A phenylalanine on a loop near the target's N-terminus stands apart from a site built mostly of hydrophobic helical surface. The target is an excisionase family DNA binding protein from Deinococcus, possibly one domain of it, and the binder is a 67-residue minibinder. All structures and binding outcomes here come from computation, and none has been measured.

Target sequence: MEDQVFNAPVFARMIAREVAQMLEQSIGDDVLTLKEAAKFMGFHPVTVAKWAADGTLPGRKIGDSWRFRRSALLDYVTSKKTATAM

Starting binder: SNLGRRITEKDLRIIEEIHRQVRRMLENLLKELEEKGGEEEKVRPAKELIRKIDRLFNEQVEAAKAQ

Backbone model:
């Protein structure tokens, strides 16, 4: 009989992988503007811009505009919560 | 043997917090897809993803409680 050992970071990575695969293969892994990323994450655009600028969120600034990959935002949320809480 | 399950109440709270955040984000995506004309080829997989994510989290919680 095999014992299970829970590992929050491993579980979080599995969840992030499942989401990324479905986005890429079926839904489309969109590149979001600042407003779209804020709406997706449920935060104010000013907050998301601050997090992107200080390197907290995985974003890319192209000219004067921020761009975020949807799968990267989900991966960050799952990974940061497990790292912070542990 | 020293092999045993190490799920704590803190672990369960972390799992639930992640679940709430991921589900919220996926629900926002589904709402966006539905507002943009509700393309079935994207709406259906988005709904399936939400159900799969809920199932994976519930299974993890149930496995932790069973031991």
């Amino acid at each position: 009989m095999e014992d299970q050992v829970f590992n929050a970071p491993v579980f979080a990575r599995m969840i992030a992988r499942e989401v990324a695969q479905m986005l890429e293969q079926s839904i489309g892994d969109d590149v979001l503007t600042l407003k779209e990323a804020a709406k997706f994450m449920g935060f104010h655009p000013v907050t998301v811009a601050k997090w992107a600028a200080d390197g907290t969120l995985p974003g890319r600034k192209i000219g004067d505009s921020w761009r975020f990959r949807r799968s990267a935002l989900l991966d960050y949320v799952t990974s940061k919560k497990t790292a912070t809480a542990m | 043997s020293n092999l045993g399950r190490r799920i704590t109440e803190k672990d369960l709270r972390i799992i639930e917090e992640i679940h709430r955040q991921v589900r919220r984000m996926l629900e926002n995506l589904l709402k966006e897809l539905e507002e943009k004309g509700g393309e079935e080829e994207k709406v259906r997989p988005a709904k399936e993803l939400i159900r799969k994510i809920d199932r994976l989290f519930n299974e993890q919680v149930e496995a932790a409680k069973a031991q």

That phenylalanine is target F6, initially touched by binder I7, D11, I15 and Q60. On the binder's first helix, M25 sits among target F40, M41, L73, L74 and V77. Its second helix runs along the target from F11 to I27. Each mutant is made from, and compared with, the working design, meaning the best so far. Mutations always refer to the binder.

## Mutant 1: positions 5, 7, 18 and 33

With R5I+I7L+I18R+L33V, the modelled interaction gets much weaker. Binder I18 packs against target T78 and K81. Arginine there hydrogen bonds to the backbone of target K80 and K81, but brings its positive charge near target R13, a plausible cost. Binder position 7 also leaves target F6, and although V33 finds hydrophobic partners, the binder shifts and its L29 loses target F40.

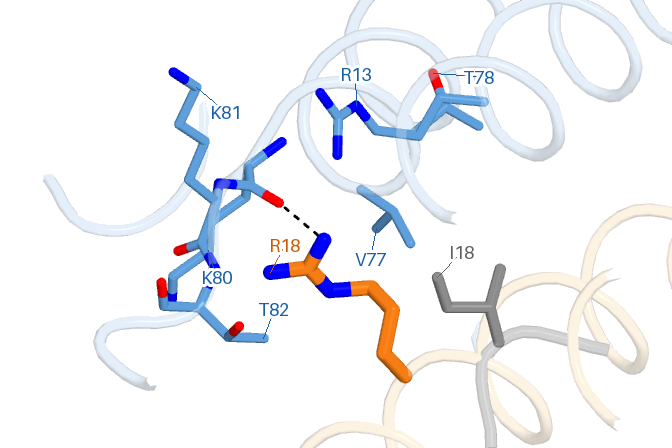
Binder I18R near target R13, T78, K80 and K81, with the old side chain gray, the new one orange and target residues blue. Throughout, dashed lines are the polar contacts of just the one model drawn; the text follows the consensus of the predictions, so the two can differ.

## Mutant 2: positions 15, 21, 46 and 53

I15V+Q21Y+A46V+I53G leaves predicted affinity about the same. The tyrosine keeps target V77, adds F43 and hydrogen bonds to the M41 backbone. Binder V15 trades target F6 for A8, F11 and A12, while V46 meets target I27. Glycine, having no side chain, gives up most of the packing on target I15 and V19. The binder shifts, and gains may offset losses. The starting sequence remains the working design.

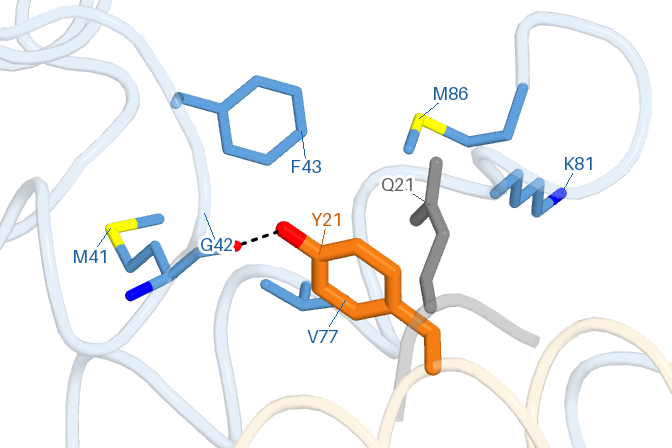
Binder Q21Y beside target M41, F43 and V77.

## Mutant 3: positions 25, 29, 46 and 49

M25H+L29Y+A46Y+L49V is predicted to destabilize the complex severely. No reliable binding arrangement emerges, so new contacts cannot be read. The flexible methionine normally fills a hydrophobic pocket, which a rigid, polar histidine probably suits poorly, though any of the other mutations could contribute.

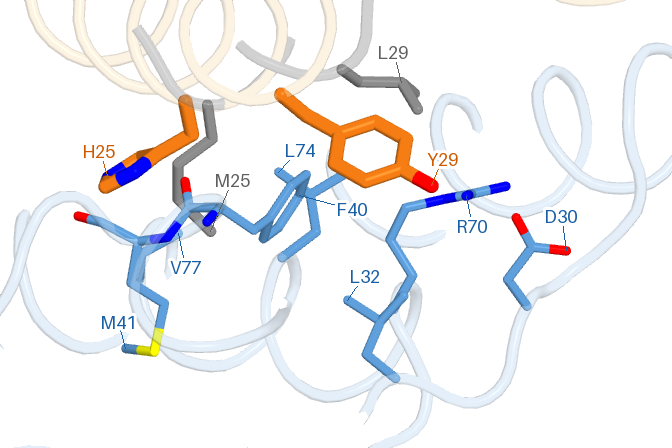
Binder M25H+L29Y with target F40, M41, R70, L74 and V77.

## Mutant 4: positions 27 and 64

Predicted affinity rises with E27M+A64V. Alanine at binder position 64 has no lasting contact, whereas the larger valine reaches the ring of target F6. Binder position 27 stays off the target, so valine is the likelier cause, although it is not tested alone. Elsewhere, binder V22 gains target I15 and binder I7 leaves F6. Both mutations enter the working design.

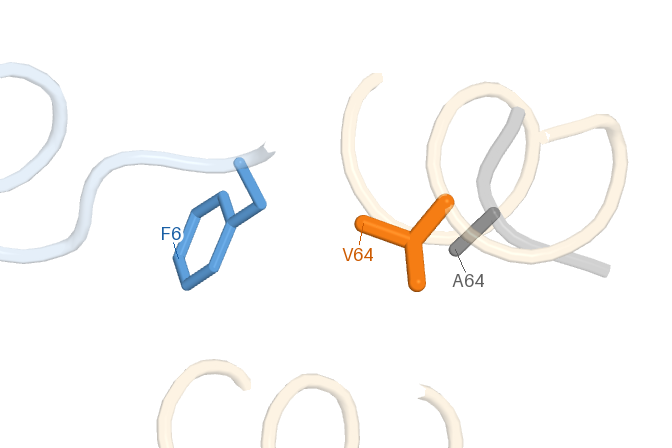
Binder A64V next to target F6.

## Mutant 5: positions 56 and 60

The modelled interaction gets weaker with L56E+Q60K. Binder L56 packs on target I15 and E18; glutamate loses that packing and sets one negative charge beside another, probably a repulsive pairing. Lysine at binder position 60 retains target F11 but not F6. Neither mutation is kept.

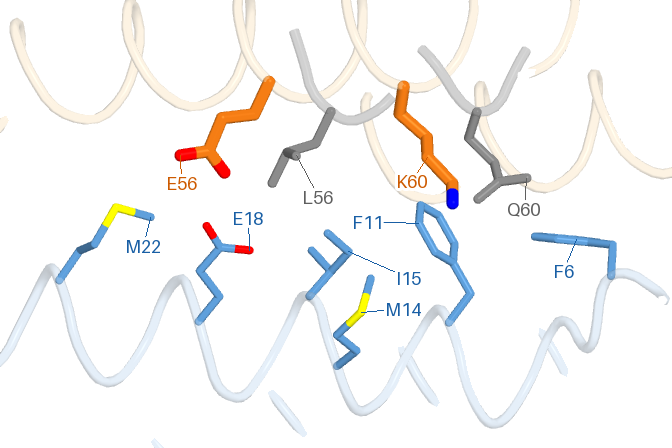
Binder L56E+Q60K near target F6, F11, I15 and E18.

## Mutant 6: positions 29, 32, 42 and 53

For L29D+E32Q+K42I+I53M, predicted affinity falls sharply. The binder cannot be placed with confidence, leaving only the old contacts to reason from. Aspartate puts a charge where binder L29 lay against target I27, F40 and R70, and glutamine cannot reproduce binder E32's salt bridge with R70. Either could matter, as could the other two mutations.

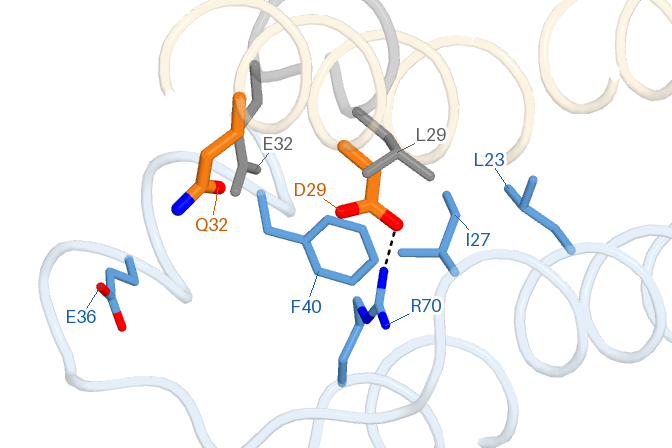
Binder L29D+E32Q with target I27, F40 and R70.

## Mutant 7: positions 29 and 49

L29F+L49I is predicted to destabilize the complex. Phenylalanine keeps the leucine's partners and adds target L23, while isoleucine exchanges target V19 for L23 and stays on M22. Both remain hydrophobic, so the contacts offer little explanation beyond a lost salt bridge between binder K52 and target E18.

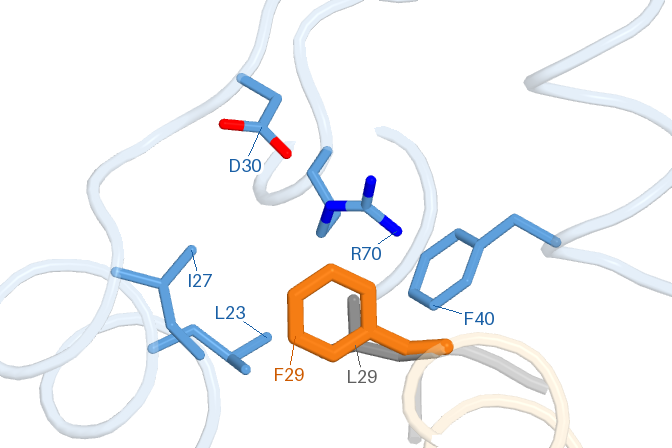
Binder L29F among target L23, I27, F40 and R70.

## Mutant 8: positions 49, 52, 56 and 64

L49Y+K52F+L56R+V64K makes the modelled interaction weaker. Tyrosine keeps target M22 but loses V19, phenylalanine cannot form the lysine's salt bridge with target E18, and arginine retains only target I15. Binder K64 no longer rests on target F6. Several contacts go at once, so the cost cannot be assigned.

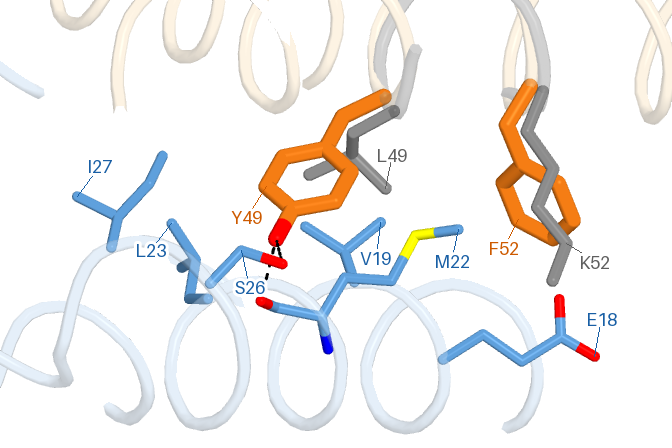
Binder L49Y+K52F along target E18, V19 and M22.

## Mutant 9: positions 14, 21, 45 and 49

I14D+Q21K+P45H+L49I is predicted to stabilize the complex. The long lysine keeps target V77 and adds a hydrogen bond to the K80 backbone. Binder position 14 moves from target A85 to A8, and H45 keeps target S26 but not I27. Binder I49, L26 and L29 all gain target L23, which may improve hydrophobic burial, and binder E32 now pairs with target K39.

L49I also appears in mutant 7, with the opposite outcome, so an outcome belongs to the whole combination. All four mutations join the working design.

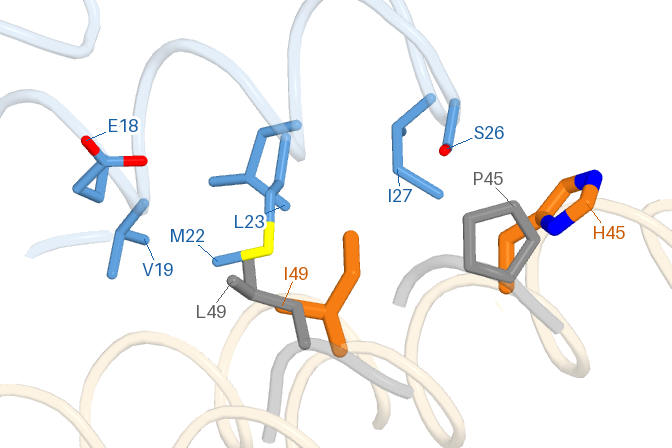
Binder L49I+P45H beside target M22, L23 and S26.

## Mutant 10: positions 18 and 29

Predicted affinity falls with I18L+L29F. Both new side chains reach further: binder L18 adds target F11 and T78, and F29 adds target I27 and R70. Yet binder M25 loses target L73, and binder H45 loses target S26. The new shapes may disturb their neighbours' fit.

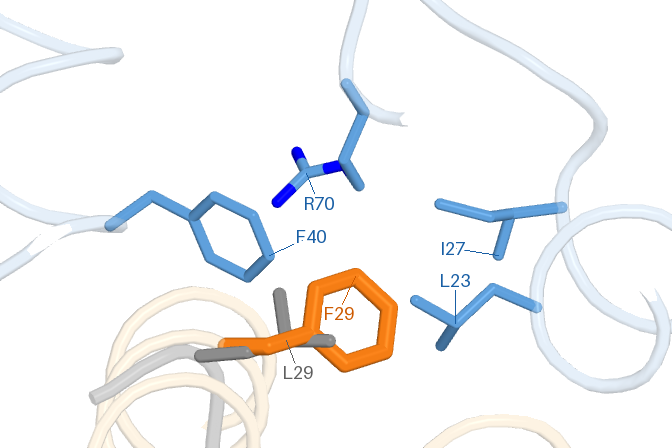
Binder L29F with target L23, I27, F40 and R70.

## Mutant 11: positions 29, 32, 56 and 64

L29I+E32V+L56Q+V64I is predicted to destabilize the complex. Both isoleucines preserve their predecessors' contacts. Valine reduces the salt bridge with target K39 to simple packing, and glutamine exchanges packing on target F11 and I15 for a hydrogen bond to E18. That bond may not repay the lost charge pairing and burial.

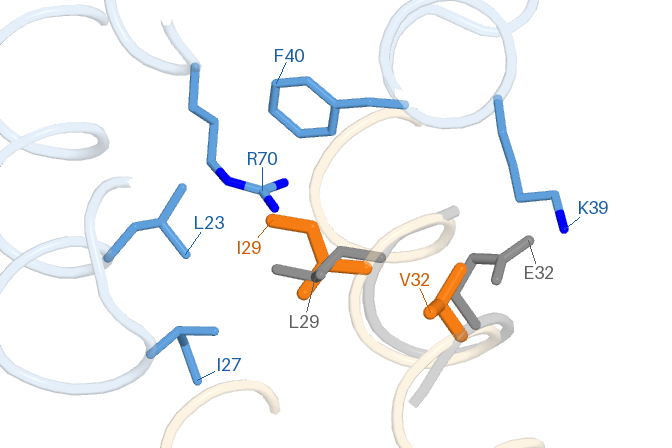
Binder L29I+E32V near target L23, K39 and F40.

## Mutant 12: positions 7 and 60

With I7K+Q60G, the modelled interaction gets weaker. Binder K7 gains packing on target V5 and a hydrogen bond to the F6 backbone. Glycine, however, only grazes the target F6 and F11 rings that glutamine lay against. It also favors helices poorly, making it the likelier liability.

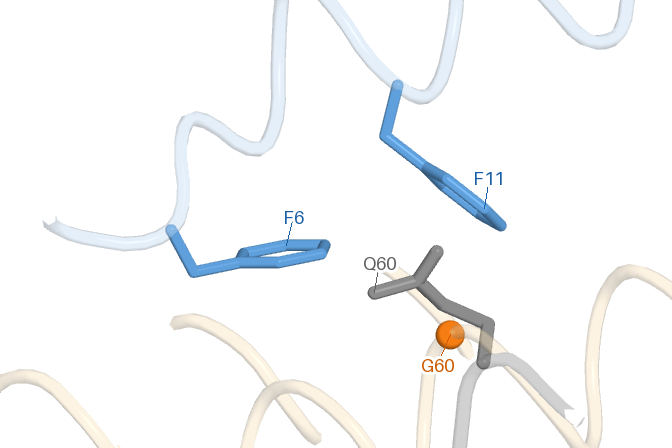
Binder Q60G beside target F6 and F11.

## Mutant 13: positions 14, 21, 46 and 57

Predicted affinity falls steeply with D14F+K21A+A46Y+F57I. The new aromatics find partners, binder F14 around target F6, A8 and K81, and Y46 on target L23 and I27. Meanwhile, alanine loses target V77 and the K80 hydrogen bond, isoleucine loses target F11, and binder Q60 and V64 come off target F6. The added bulk apparently cannot replace these contacts.

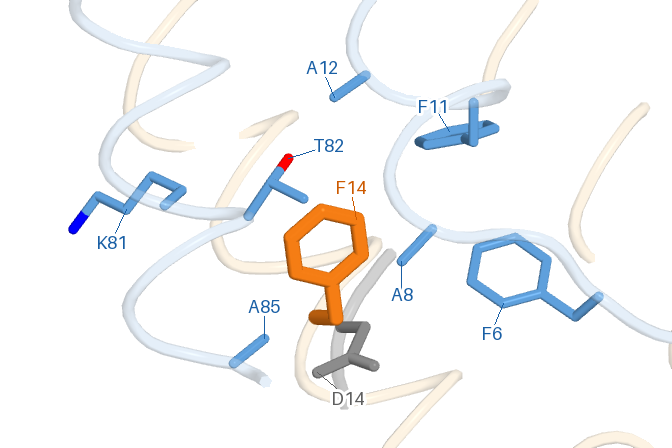
Binder D14F among target F6, A8, K81, T82 and A85.

## Mutant 14: positions 29, 32, 57 and 64

L29Y+E32Y+F57V+V64M is predicted to destabilize the complex greatly. Binder Y29 adds target I27 and R70, M64 stays on target F6, and Y32 swaps the salt bridge with target K39 for a hydrogen bond to E36. The short valine loses both target F11 and I15. Together with mutant 13, this suggests that binder position 57 needs a large side chain.

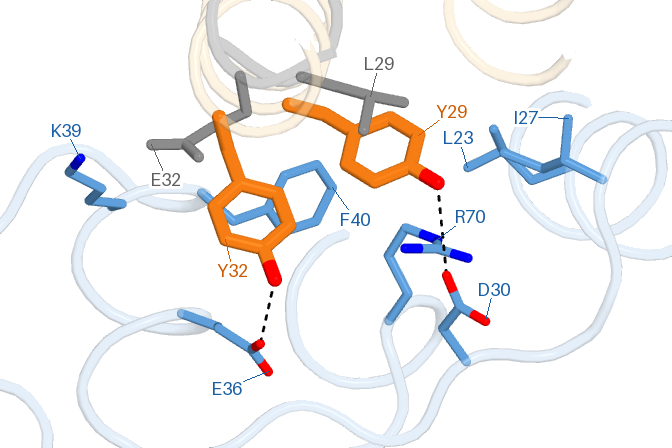
Binder L29Y+E32Y near target E36, K39, F40 and R70.

## Mutant 15: positions 18 and 60

The modelled interaction gets far weaker with I18L+Q60G. Leucine again adds target F11 and T78 while binder M25 loses target L73, and glycine again leaves target F6 and F11 largely uncovered. The drop exceeds that of mutant 12, which shares Q60G, hinting that I18L carries its own cost or that I7K compensated there.

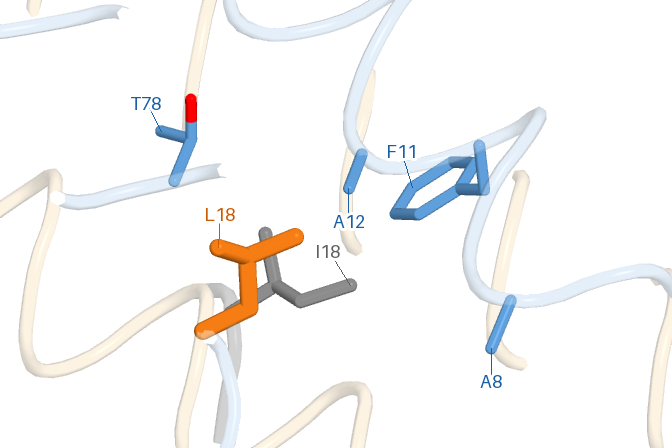
Binder I18L with target A8, F11, A12 and T78.

## Mutant 16: positions 17, 32, 42 and 60

E17Q+E32D+K42V+Q60S brings a large fall in predicted affinity. Binder position 17 has little contact to lose, and aspartate preserves the salt bridge with target K39. Valine still packs on target I27 but loses the hydrogen bond to its backbone, while serine reaches only target F11 and misses F6. These two shortened side chains are the likeliest causes.

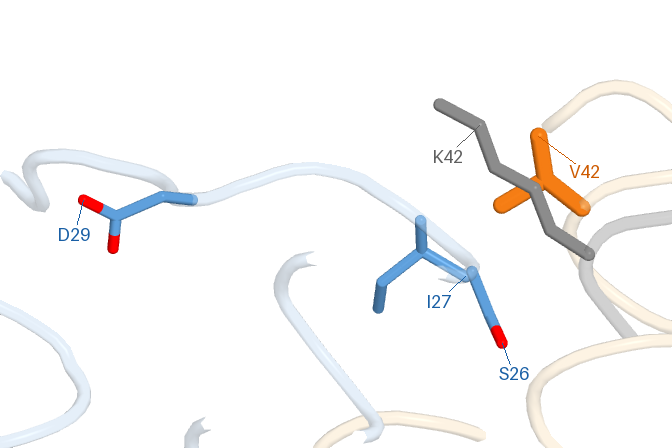
Binder K42V near target S26, I27 and D29.

## Mutant 17: positions 45, 46, 60 and 64

The modelled interaction is essentially unchanged by H45A+A46L+Q60K+V64L. Binder A45 and L46 merely brush the target. Binder K60 covers both target F6 and F11, and L64 stays on F6. Lysine is thus tolerated here, which suggests that L56E was the greater problem in mutant 5. The working design stays as it is.

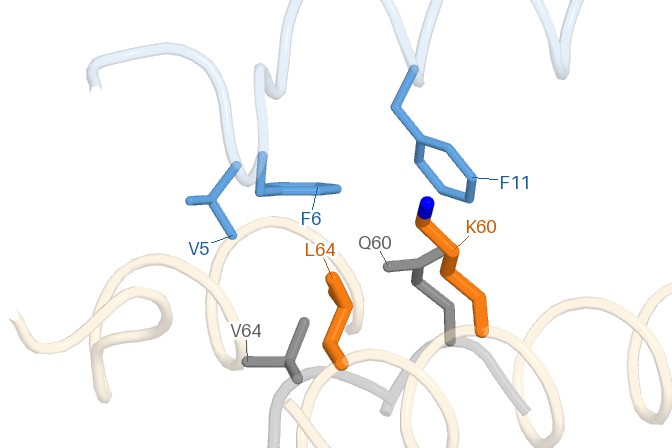
Binder Q60K+V64L beside target F6 and F11.

## Mutant 18: positions 14 and 17

Predicted affinity holds about level with D14E+E17D. Both mutations preserve charge and alter only length. Binder E14 still packs on target A8, and D17 remains at the fringe of target K81, so these positions seem to allow some play. Neither mutation is carried forward.

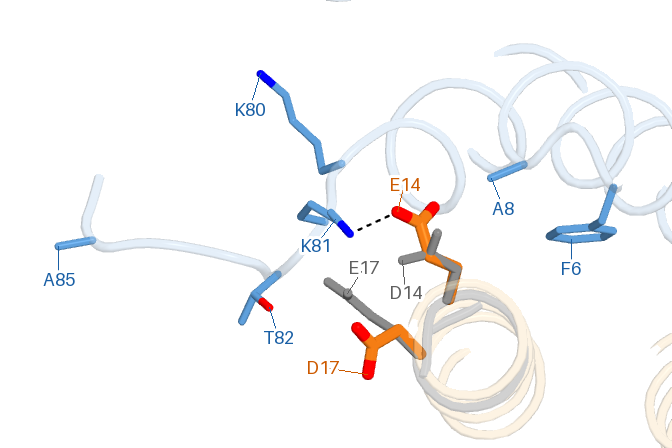
Binder D14E+E17D near target A8, K81 and T82.

## Mutant 19: positions 29 and 31

L29F+K31R makes the modelled interaction weaker. Binder position 31 has no persistent contact with either side chain, so this comes close to testing L29F alone. The ring adds target I27 and R70 to L23 and F40, yet accompanies a decline, as in mutants 7 and 10. It may fit less comfortably than leucine, though the contacts do not show why.

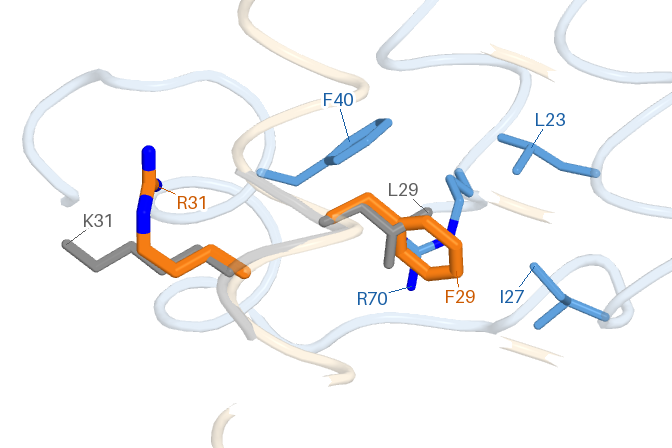
Binder L29F+K31R, with target L23, I27, F40 and R70.

## What the target wants

The best design overall is mutant 9, which carries I14D+Q21K+E27M+P45H+L49I+A64V. Its predicted affinity is far above that of the starting binder, and its interface is modelled with confidence.

Final binder: SNLGRRITEKDLRDIEEIHRKVRRMLMNLLKELEEKGGEEEKVRHAKEIIRKIDRLFNEQVEAVKAQ

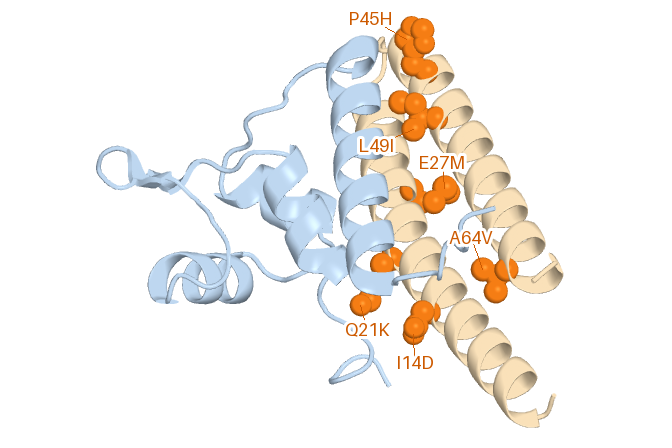
The final complex, with the target pale blue, the binder pale orange and side chains that differ from the start as orange spheres.

The predictions favor a hydrophobic core on the binder's first helix: M25 in the pocket around target F40, M41 and L74, and leucine at position 29 against target L23 and F40. On the second helix, they favor I49 near target M22 and L23, and L56 and a large F57 over target F11 and I15. Target F6 is best covered by a side chain as long as glutamine or lysine at binder position 60, with valine or leucine at 64.

Around this core, the favored polar contacts are an acidic binder residue 32 opposite target K39, and hydrogen bonds from binder K21, N28 and K42 to the target backbone.

The predictions argue against aromatic or acidic residues at binder position 29, smaller residues at 57, glycine or serine at 60, and like charges beside target R13 or E18. These preferences are inferred from combined mutations, and touching more target residues does not by itself raise predicted affinity.